# Designing an antibody Fv against a transketolase-like protein

The starting design is an antibody Fv with no reliably predicted position on its target, a transketolase-like TK C-terminal-containing protein from Gammaproteobacteria. Every structure and outcome here is computed, and none comes from measurement.

Starting design: VH: QVQLVQSGAEVKKPGASVKVSCKAFGYTEELYAYHWVRQAPGQGLEWVGWIFYRIPRANYAQKFQGRVTMTRDTSISTAYMELSRLRSDDTAVYYCARYEIFGDDFEIWGQGTMVTVSS VL: DIQMTQSPSSVSASVGDRVTIACRASESTSFYINWYQQRPGKAPQLLIYAAIRMESGVPSRFSGSGSGTDFTLTINSLQPEDFATYYCQQTFSKPRTFGGGTKLEIK

Target: GVERQDGPTALILSRQNLAQQERTAEQLANVARGGYVLKDCAGQPELIFIATGSEVELAVAAWDKLTAESVKARVVSMPSTDAFDKQDAAYRESVLPKAVTARVAVEAGIA

The predicted pose of the binder on its target:
């Protein structure tokens, strides 16, 4: 999907013939935001995973399992808390809505 | 090996409550979920509900809504299912099963707890 | 609730036989189907999840197939330990309903 009705992130896919350099620019923009929605669900999530680096892969795997069990989950990639905290309030709310308090930081020590 | 050990058999009268425990051995304190499934004598399997282990979020089959409560005590690696206002048709073996949300997909089952409801 | 209909309800077979068990959902479950084996007096054990994926330690003689509403568990070259009751379960929506079971008996 290219449009979010209830979600915090909109991706414009009209550029689906994107060159490799545009893919890199999108990756850099996400990193610059410090935190962004990587995986989502319809409507408000019941649970949010927050992950960085190699833990992102674990969070995505957990998201897949929960989605298979009909649990609404979101994965937020958080390469920089400092950069994320500098984003405007509307953006921060769209990624980590205050109403969703079930939040799990995915860390190596979880395993 | 990972193992789930459930509490012993229970005999109850109609109107009473039962609380079945399910203790995990060989696990770390990870984010995962327990499913509860029951089986009346000679019958098939019936899903009761599930609960996340580290997050107090449970989902119950509508049939049991209002009579079942699923809880957990992370300090002793134990999940619980309590069923109230028991009826004779609640007589069944109650199983817990653990679903690992992180890591490899696998499901481990407890040995079952027979709950008999009779006058 | 999504209803799961298994067939046959029982089957007699010999060691070495190939057995196929069918499961039909009352509405699409995409690929969110599990298959369980329950030996007499024992708890169920997961064999197949997501319609086709094998759980760890499950012998390769077991396989799953299907999508949407029609799913199949196949056991190639039956072994003595395979005589059990088999259940499908949809995990697409709550409640996560089971089929009625298929009892596999020695002939």
């Amino acid at each position: 999907g290219v449009e979010r009705q209830d979600g915090p992130t909109a991706l414009i896919l009209s550029r689906q013939n994107l060159a490799q350099q545009e893919r890199t620019a999108e990756q850099l923009a996400n990193v610059a935001r410090g935190g962004y929605v990587l995986k989502d669900c319809a409507g408000q999530p019941e649970l949010i995973f927050i992950a960085t680096g190699s833990e992102v892969e674990l969070a995505v795997a957990a998201w897949d399992k929960l989605t298979a069990e009909s649990v609404k989950a979101r994965v937020v990639s958080m390469p920089s808390t400092d950069a994320f905290d500098k984003q405007d309030a509307a953006y921060r709310e769209s990624v980590l809505p205050k109403a969703v308090t079930a939040r799990v930081a995915v860390e190596a020590g979880i395993a | 090996q990972v193992q789930l050990v459930q509490s012993g058999a229970e005999v109850k009268k109609p109107g009473a409550s039962v609380k079945v425990s399910c203790k995990a051995f060989g696990y770390t304190e990870e984010l995962y979920a327990y499913h509860w499934v029951r089986q009346a004598p000679g019958q098939g399997l019936e899903w009761v509900g599930w609960i996340f282990y580290r997050i107090p979020r449970a989902n119950y089959a509508q049939k049991f809504q209002g009579r079942v409560t699923m809880t957990r005590d992370t300090s002793i690696s134990t999940a619980y299912m309590e069923l109230s206002r028991l009826r004779s048709d609640d007589t069944a073996v109650y199983y817990c099963a653990r679903y690992e949300i992180f890591g490899d997909d696998f499901e481990i089952w407890g040995q079952g707890t027979m709950v008999t409801v009779s006058s | 609730d999504i209803q799961m209909t298994q067939s046959p309800s029982s089957v007699s077979a010999s060691v070495g036989d190939r057995v196929t068990i069918a499961c039909r959902a009352s509405e699409s479950t995409s690929f969110y189907i599990n298959w369980y084996q329950q030996r007499p007096g024992k708890a169920p054990q997961l064999l197949i999840y997501a319609a086709i994926r094998m759980e760890s330690g499950v012998p390769s003689r077991f396989s799953g197939s299907g999508s949407g509403t029609d799913f199949t568990l196949t056991i190639n070259s039956l072994q003595p330990e395979d005589f059990a009751t088999y259940y499908c379960q949809q995990t697409f929506s709550k409640p996560r309903t089971f089929g009625g079971g298929t009892k596999l008996e020695i002939k």

Residues are numbered sequentially along each chain, not by an antibody convention. Each design is built on and compared with the parent, the best design so far.

1. Q: What does heavy-chain F52R do? A: It is predicted to weaken binding, so the parent stays. A flexible, charged side chain replaces an aromatic ring in CDR-H2. Neither version settles on the target, so contacts cannot explain the difference.

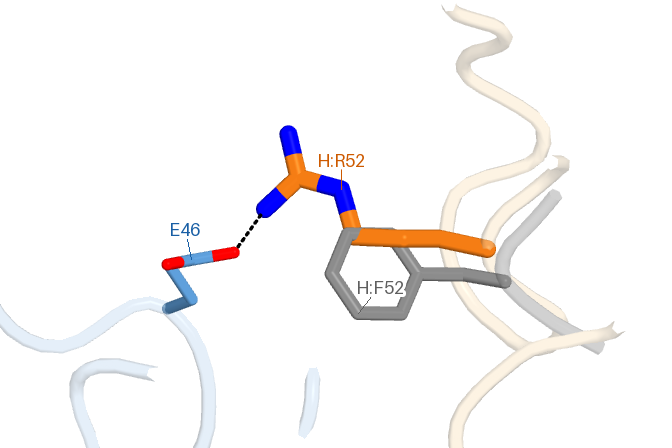
Heavy-chain F52R is overlaid near target E46, with the old side chain gray, the new one orange and target residues blue. These views use one predicted model apiece and draw its polar contacts as dashes; the text follows the consensus of the predictions, so the two can differ.

2. Q: How does heavy-chain Y99S + light-chain R96Y fare? A: The pair is predicted to weaken binding and is dropped. CDR-H3 loses a ring, while CDR-L3 trades a positive charge for one. The placement remains uncertain, as does the cause.

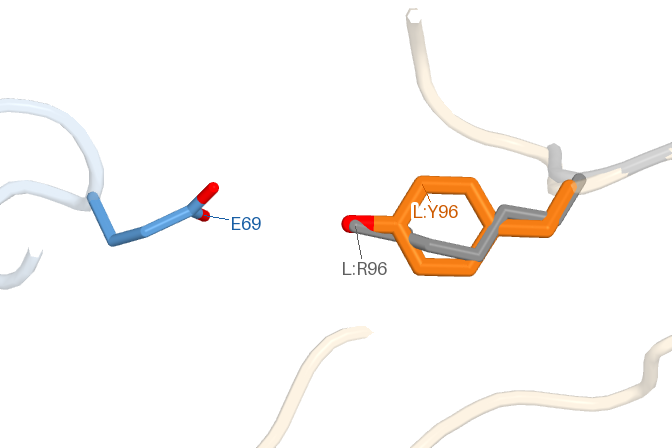
Light-chain R96Y is overlaid near target E69.

3. Q: What follows from heavy-chain Y99D + I101V + light-chain S30R? A: Predicted binding is about the same, and the parent stays. Adding an acid to CDR-H3, trimming a methyl group nearby and adding a base to CDR-L1 still gives no dependable placement.

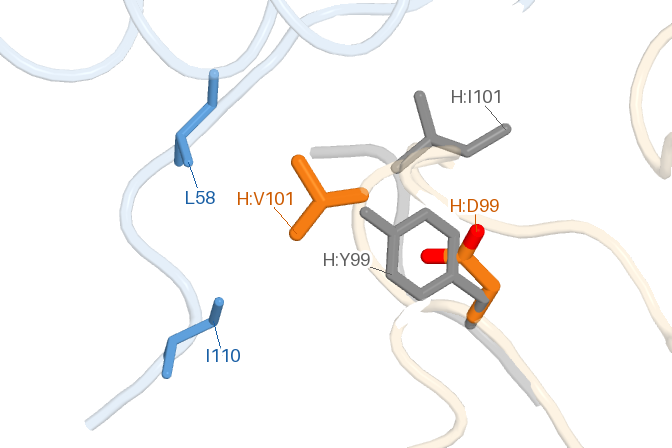
Heavy-chain Y99D + I101V is overlaid beside target L58 and I110.

4. Q: What does light-chain F92G do? A: It is predicted to strengthen binding, and this design becomes the parent. The Fv now takes a defined position, although the CDR-L3 glycine makes no lasting target contact. Removing the ring may relieve crowding or let the loop bend differently, but the contacts do not establish this.

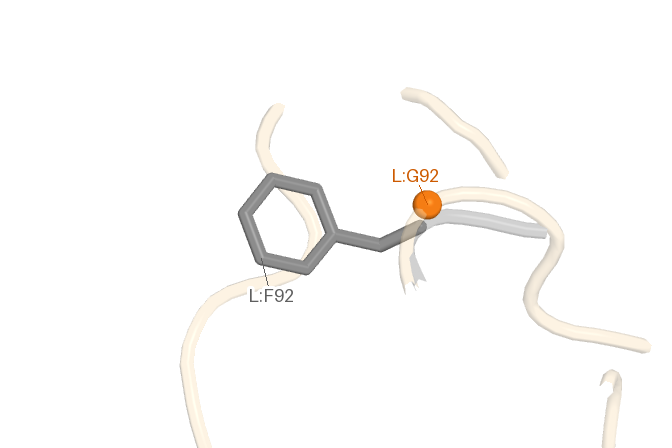
Light-chain F92G is overlaid, with no target residue near enough to draw.

5. Q: What about heavy-chain N59H + light-chain R96M? A: This is predicted to weaken binding and is discarded. In the parent, the asparagine hydrogen-bonds to the backbone of target E69, a helix residue, and the arginine forms a salt bridge with its side chain. The new design has no reliable placement. Methionine cannot pair with an acid, a plausible cost, though either substitution could be responsible.

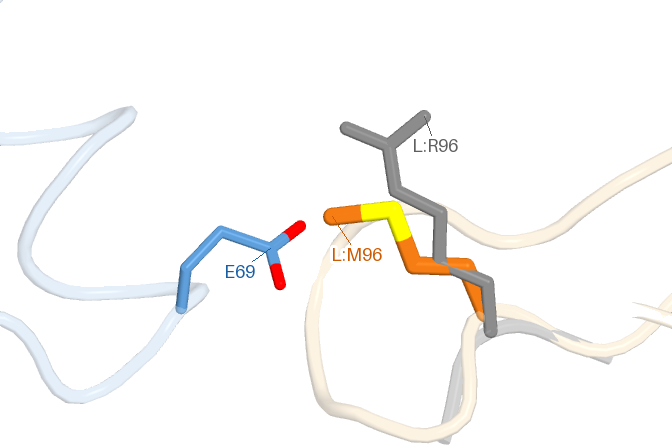
Light-chain R96M is overlaid near target E69.

6. Q: How does heavy-chain R57Y + E100W + F102D compare? A: The set is predicted to weaken binding, and the parent stays. Before the change, heavy-chain R57 forms a salt bridge with target E46, bonds to the target S70 backbone and rests against target V71. Heavy-chain E100 bonds through its backbone to target K65, and heavy-chain F102 covers target F49, A62 and V106. Afterward the placement is uncertain. Losing a charge pair and putting an acid on a nonpolar patch are both likely costs.

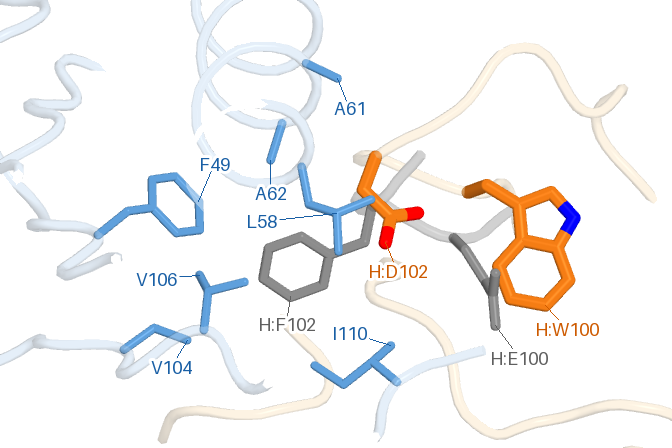
Heavy-chain E100W + F102D appears with target F49, L58, A61, A62, V104, V106 and I110.

7. Q: What comes of heavy-chain W50H + I55Y + E100W? A: It is predicted to weaken binding greatly and is dropped. The parent's heavy-chain W50 lies against target L66, E69 and V71, heavy-chain I55 meets target E46, and heavy-chain E100 makes its backbone bond to target K65. No settled placement survives. Histidine may be too small and polar to replace tryptophan here, but its effect is not isolated.

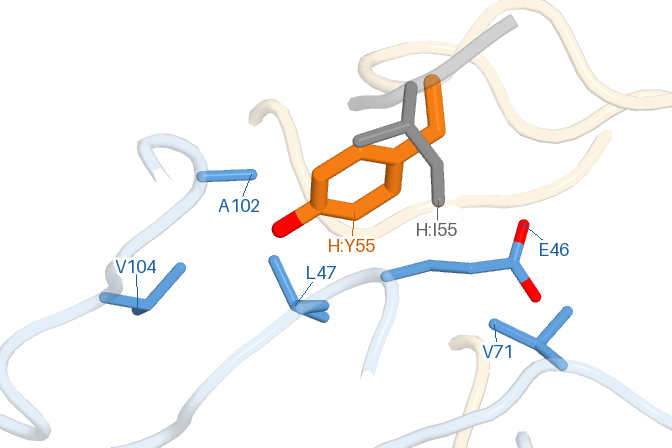
Heavy-chain I55Y is overlaid near target E46, L47, V71, A102 and V104.

8. Q: What does light-chain S30R + K94L do? A: The pair is predicted to strengthen binding and is carried forward. Where serine had no stable contact, the CDR-L1 arginine forms a salt bridge with target D64. The CDR-L3 leucine still lies against target E69 but gives up lysine's hydrogen bonds to that residue's backbone and to target S70. Heavy-chain W50 and Y99 gain hydrogen bonds to target E69, while heavy-chain N59 loses its own. Reaching a second acid on the helix may help outweigh the losses.

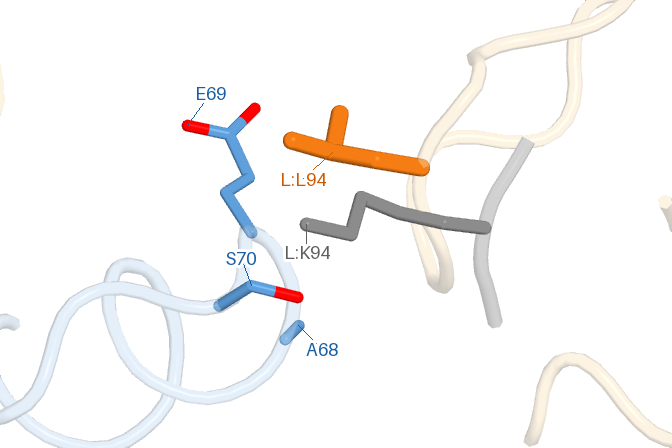
Light-chain K94L appears with target A68, E69 and S70.

9. Q: How does heavy-chain Y99D + F102L + light-chain T91H fare? A: Together these are predicted to strengthen binding, giving a new parent. Heavy-chain position 99 exchanges a hydrogen bond to target E69 for a salt bridge with target K65. The leucine keeps phenylalanine's contacts with target F49 and V106, but not A62 and V104. The histidine, like threonine, only grazes target A68 and E69. The new charge pair may compensate for hydrogen bonds lost at heavy-chain W50 and I101.

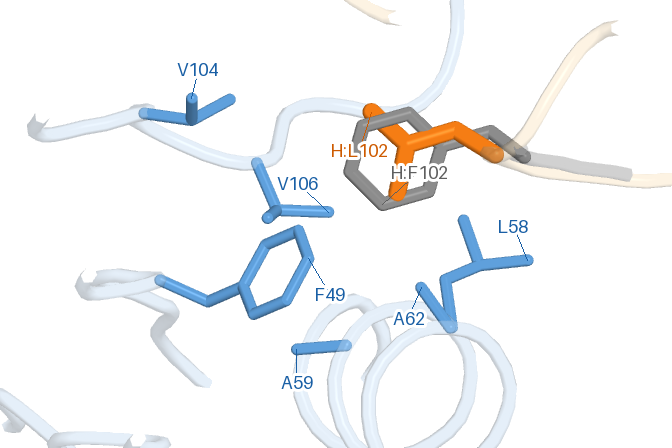
Heavy-chain F102L appears with target F49, L58, A59, A62, V104 and V106.

10. Q: What about heavy-chain A33F + I101V + light-chain R96H? A: This design is predicted to strengthen binding and becomes the parent. In CDR-H1, phenylalanine reaches target L66, E69 and V71, where alanine had no lasting contact. Valine keeps isoleucine's contacts with target A62 and L66. Histidine replaces the salt bridge to target E69 with a hydrogen bond and packing, and heavy-chain W50 regains its bond to that acid. Filling space over a largely nonpolar patch probably helps, though the substitutions are not tested separately.

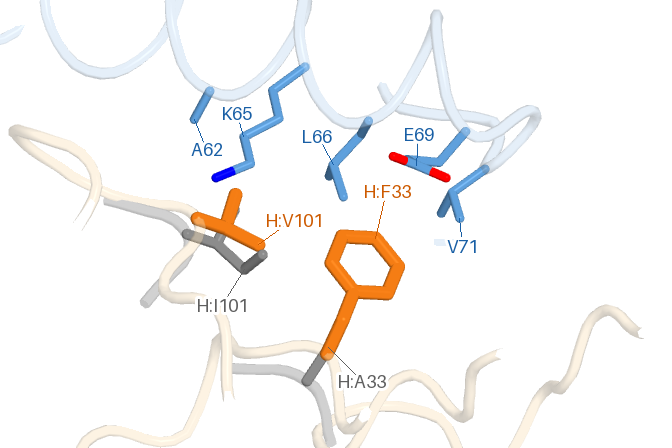
Heavy-chain A33F + I101V appears with target A62, K65, L66, E69 and V71.

11. Q: What does heavy-chain R57K do? A: It leaves predicted binding essentially unchanged, so the parent stays. Lysine keeps the salt bridge with target E46 and the bond to the target S70 backbone, while losing contact with target V71. Either long, positive side chain seems adequate.

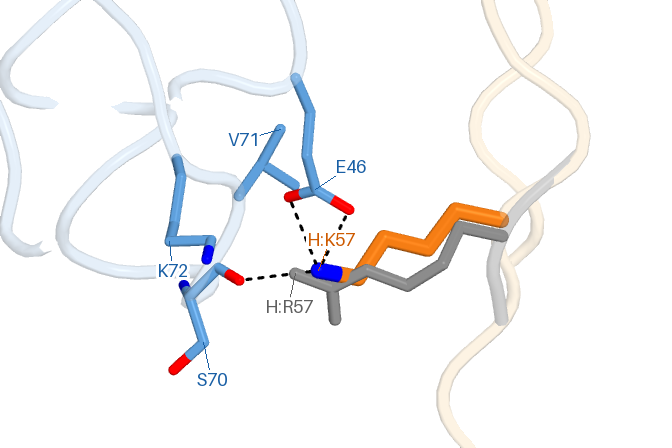
Heavy-chain R57K appears with target E46, S70, V71 and K72.

12. Q: What follows from heavy-chain F52L + light-chain Y32F + I33L? A: Predicted binding holds level, and the set is not kept. Heavy-chain F52 covers target L47, L66 and V71, whereas leucine only brushes the last. Light-chain F32 loses tyrosine's hydrogen bonds to target D64 and the K65 backbone but lies against both residues and target A68. Light-chain position 33 has no stable contact either way. Heavy-chain L102 gains contact with target A62, which may offset some losses.

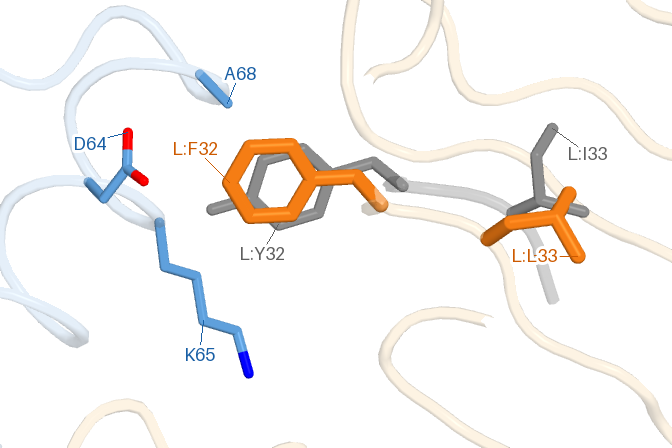
Light-chain Y32F + I33L appears with target D64, K65 and A68.

13. Q: How does heavy-chain I55Y fare alone? A: Little change in binding is predicted, and the parent stays. Tyrosine retains isoleucine's contacts with target E46, L47 and A102 and adds a hydrogen bond to the glutamate, while heavy-chain F52 loses touch with target V71. This tolerance points toward the other substitutions in design 7, although the parent differs.

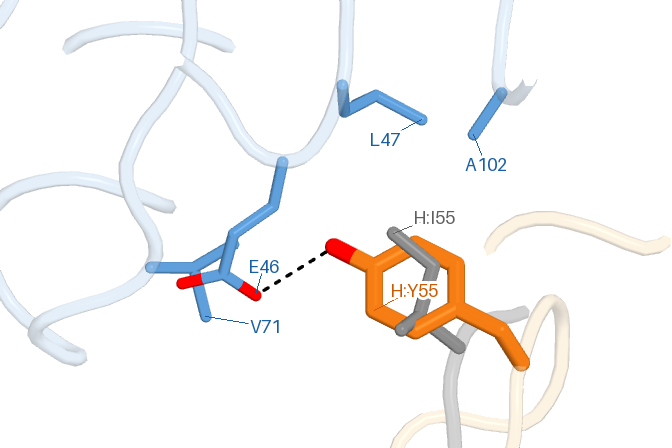
Heavy-chain I55Y appears with target E46, L47, V71 and A102.

14. Q: What comes of heavy-chain F52Y + light-chain F31M + Y32W? A: The combination is predicted to weaken binding and is discarded. Heavy-chain Y52 keeps target L66 but loses target L47 and V71. Light-chain W32 rests on target D64 and A68, without tyrosine's hydrogen bonds or its contact with target K65. Light-chain position 31 only skims target D64 in either form. Since design 12 tolerates similar losses, the larger side chains may simply fit poorly.

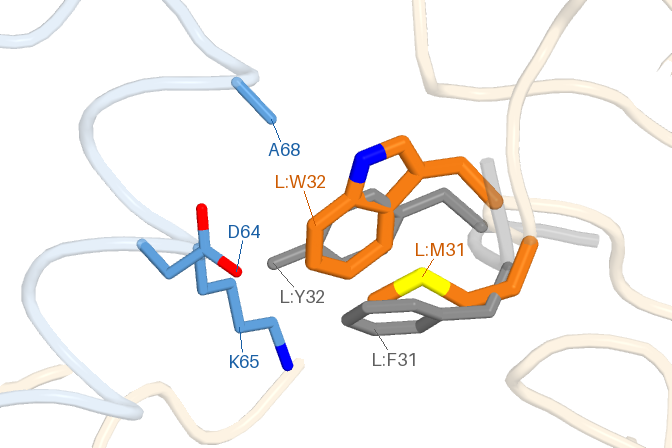
Light-chain F31M + Y32W appears with target D64, K65 and A68.

15. Q: What about heavy-chain N59K + E100Y + D105L? A: Predicted binding stays much the same, and the parent remains. Heavy-chain position 59 stays marginal, grazing target S70 instead of E69. Tyrosine preserves the bond to target K65, which uses the binder's backbone. Leucine gives up aspartate's salt bridge with the same lysine, suggesting that this bridge is dispensable in this combination.

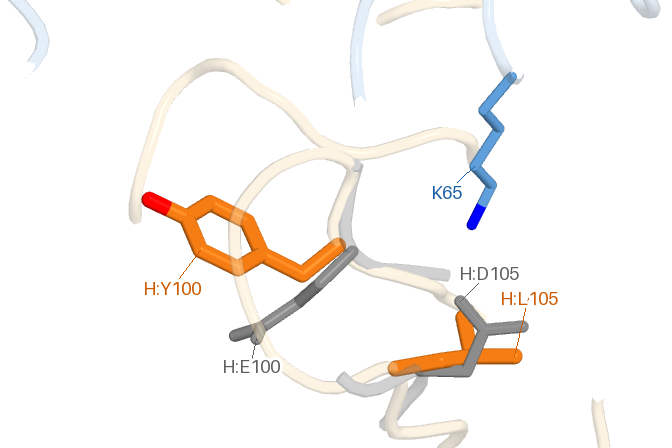
Heavy-chain E100Y + D105L appears with target K65.

16. Q: How does heavy-chain R54I + R57K + V101I compare? A: The predicted effect on binding is neutral, so the set is not adopted. Heavy-chain I54 rests on target L47, which arginine only brushed, but heavy-chain I55 loses that contact. Lysine preserves the links to target E46, S70 and V71, and heavy-chain I101 meets target A62 and L66 as valine does. The exchanges seem to balance.

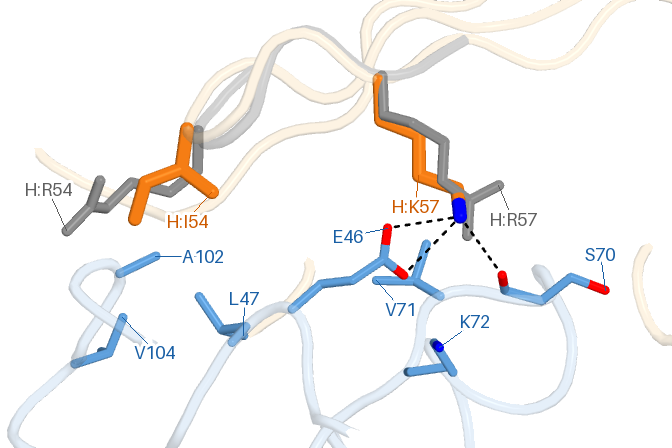
Heavy-chain R54I + R57K appears with target E46, L47, S70, V71, K72, A102 and V104.

17. Q: What does light-chain Y32F do alone? A: Binding is predicted to be about unchanged, and the parent stays. Removing the hydroxyl removes the hydrogen bonds to target D64 and the K65 backbone, while the ring lies against target D64, K65 and A68. The ring appears to matter more than those bonds.

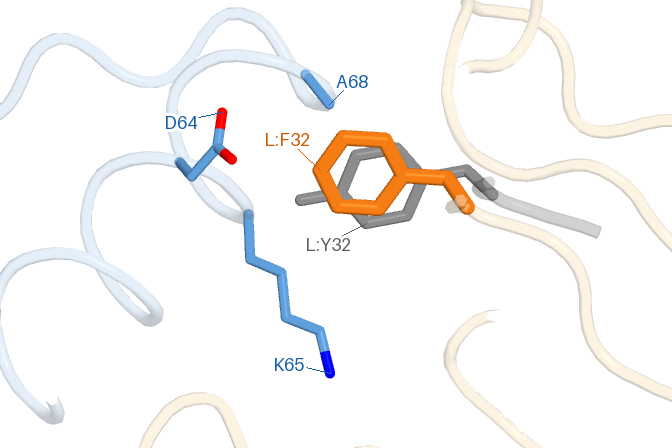
Light-chain Y32F appears with target D64, K65 and A68.

18. Q: What follows from light-chain H91R + H96K? A: The pair is predicted to weaken binding and is dropped. Lysine forms a salt bridge with target E69 in place of histidine's hydrogen bond and packing, while arginine, like the histidine it replaces, hardly reaches the target. Light-chain R30 and Y32 lose their polar links to target D64, and heavy-chain L31 loses target F49. The longer, charged side chains may shift the interface at a cost the new bridge cannot repay.

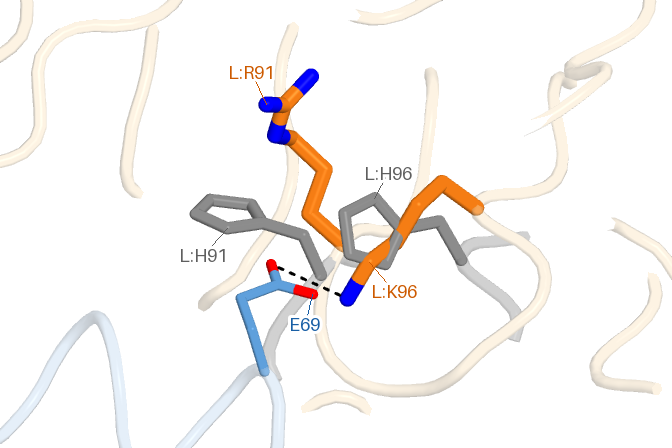
Light-chain H91R + H96K appears with target E69.

The best overall is design 10, which is predicted to bind far more strongly than the start. It carries heavy-chain A33F + Y99D + I101V + F102L and light-chain S30R + T91H + F92G + K94L + R96H, and its interface is modelled with confidence.

Final design: VH: QVQLVQSGAEVKKPGASVKVSCKAFGYTEELYFYHWVRQAPGQGLEWVGWIFYRIPRANYAQKFQGRVTMTRDTSISTAYMELSRLRSDDTAVYYCARDEVLGDDFEIWGQGTMVTVSS VL: DIQMTQSPSSVSASVGDRVTIACRASESTRFYINWYQQRPGKAPQLLIYAAIRMESGVPSRFSGSGSGTDFTLTINSLQPEDFATYYCQQHGSLPHTFGGGTKLEIK

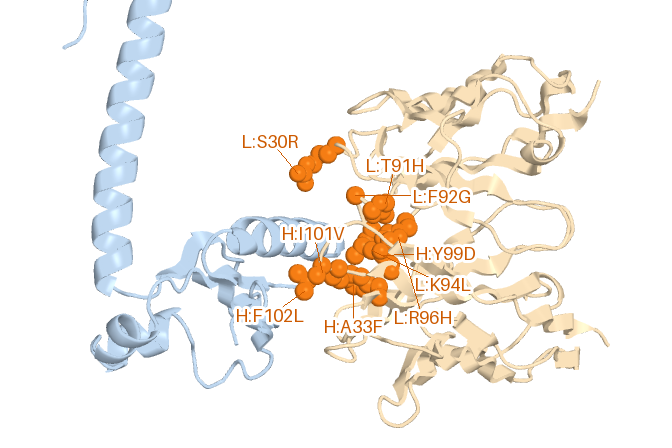
The whole final complex shows the target in pale blue and the binder in pale orange, with side chains that differ from the start as orange spheres.

The predictions favor nonpolar cover for the target's helix and the neighboring strands and loops. Aromatic heavy-chain F33, W50 and F52 gather around target L66 and V71, heavy-chain L31 meets target F49 and V104, and valine or isoleucine at heavy-chain 101 fits target A62 and L66. Heavy-chain 55 accepts isoleucine or tyrosine, and light-chain 32 accepts tyrosine or phenylalanine. Glycine is favored over phenylalanine at light-chain 92, apparently for an indirect reason.

Around this packing, the predictions favor matched charges: light-chain R30 for target D64, heavy-chain D99 for target K65, and arginine or lysine at heavy-chain 57 for target E46. Target E69 is served by hydrogen bonds from heavy-chain W50 and light-chain H96, with light-chain L94 alongside.

The changes to avoid are less certain, since most come in groups. Predicted binding falls in designs with histidine at heavy-chain 50, arginine or tyrosine at heavy-chain 52, tyrosine at heavy-chain 57, tryptophan at heavy-chain 100 or light-chain 32, aspartate at heavy-chain 102, methionine or tyrosine at light-chain 96, or long positive side chains at both light-chain 91 and 96.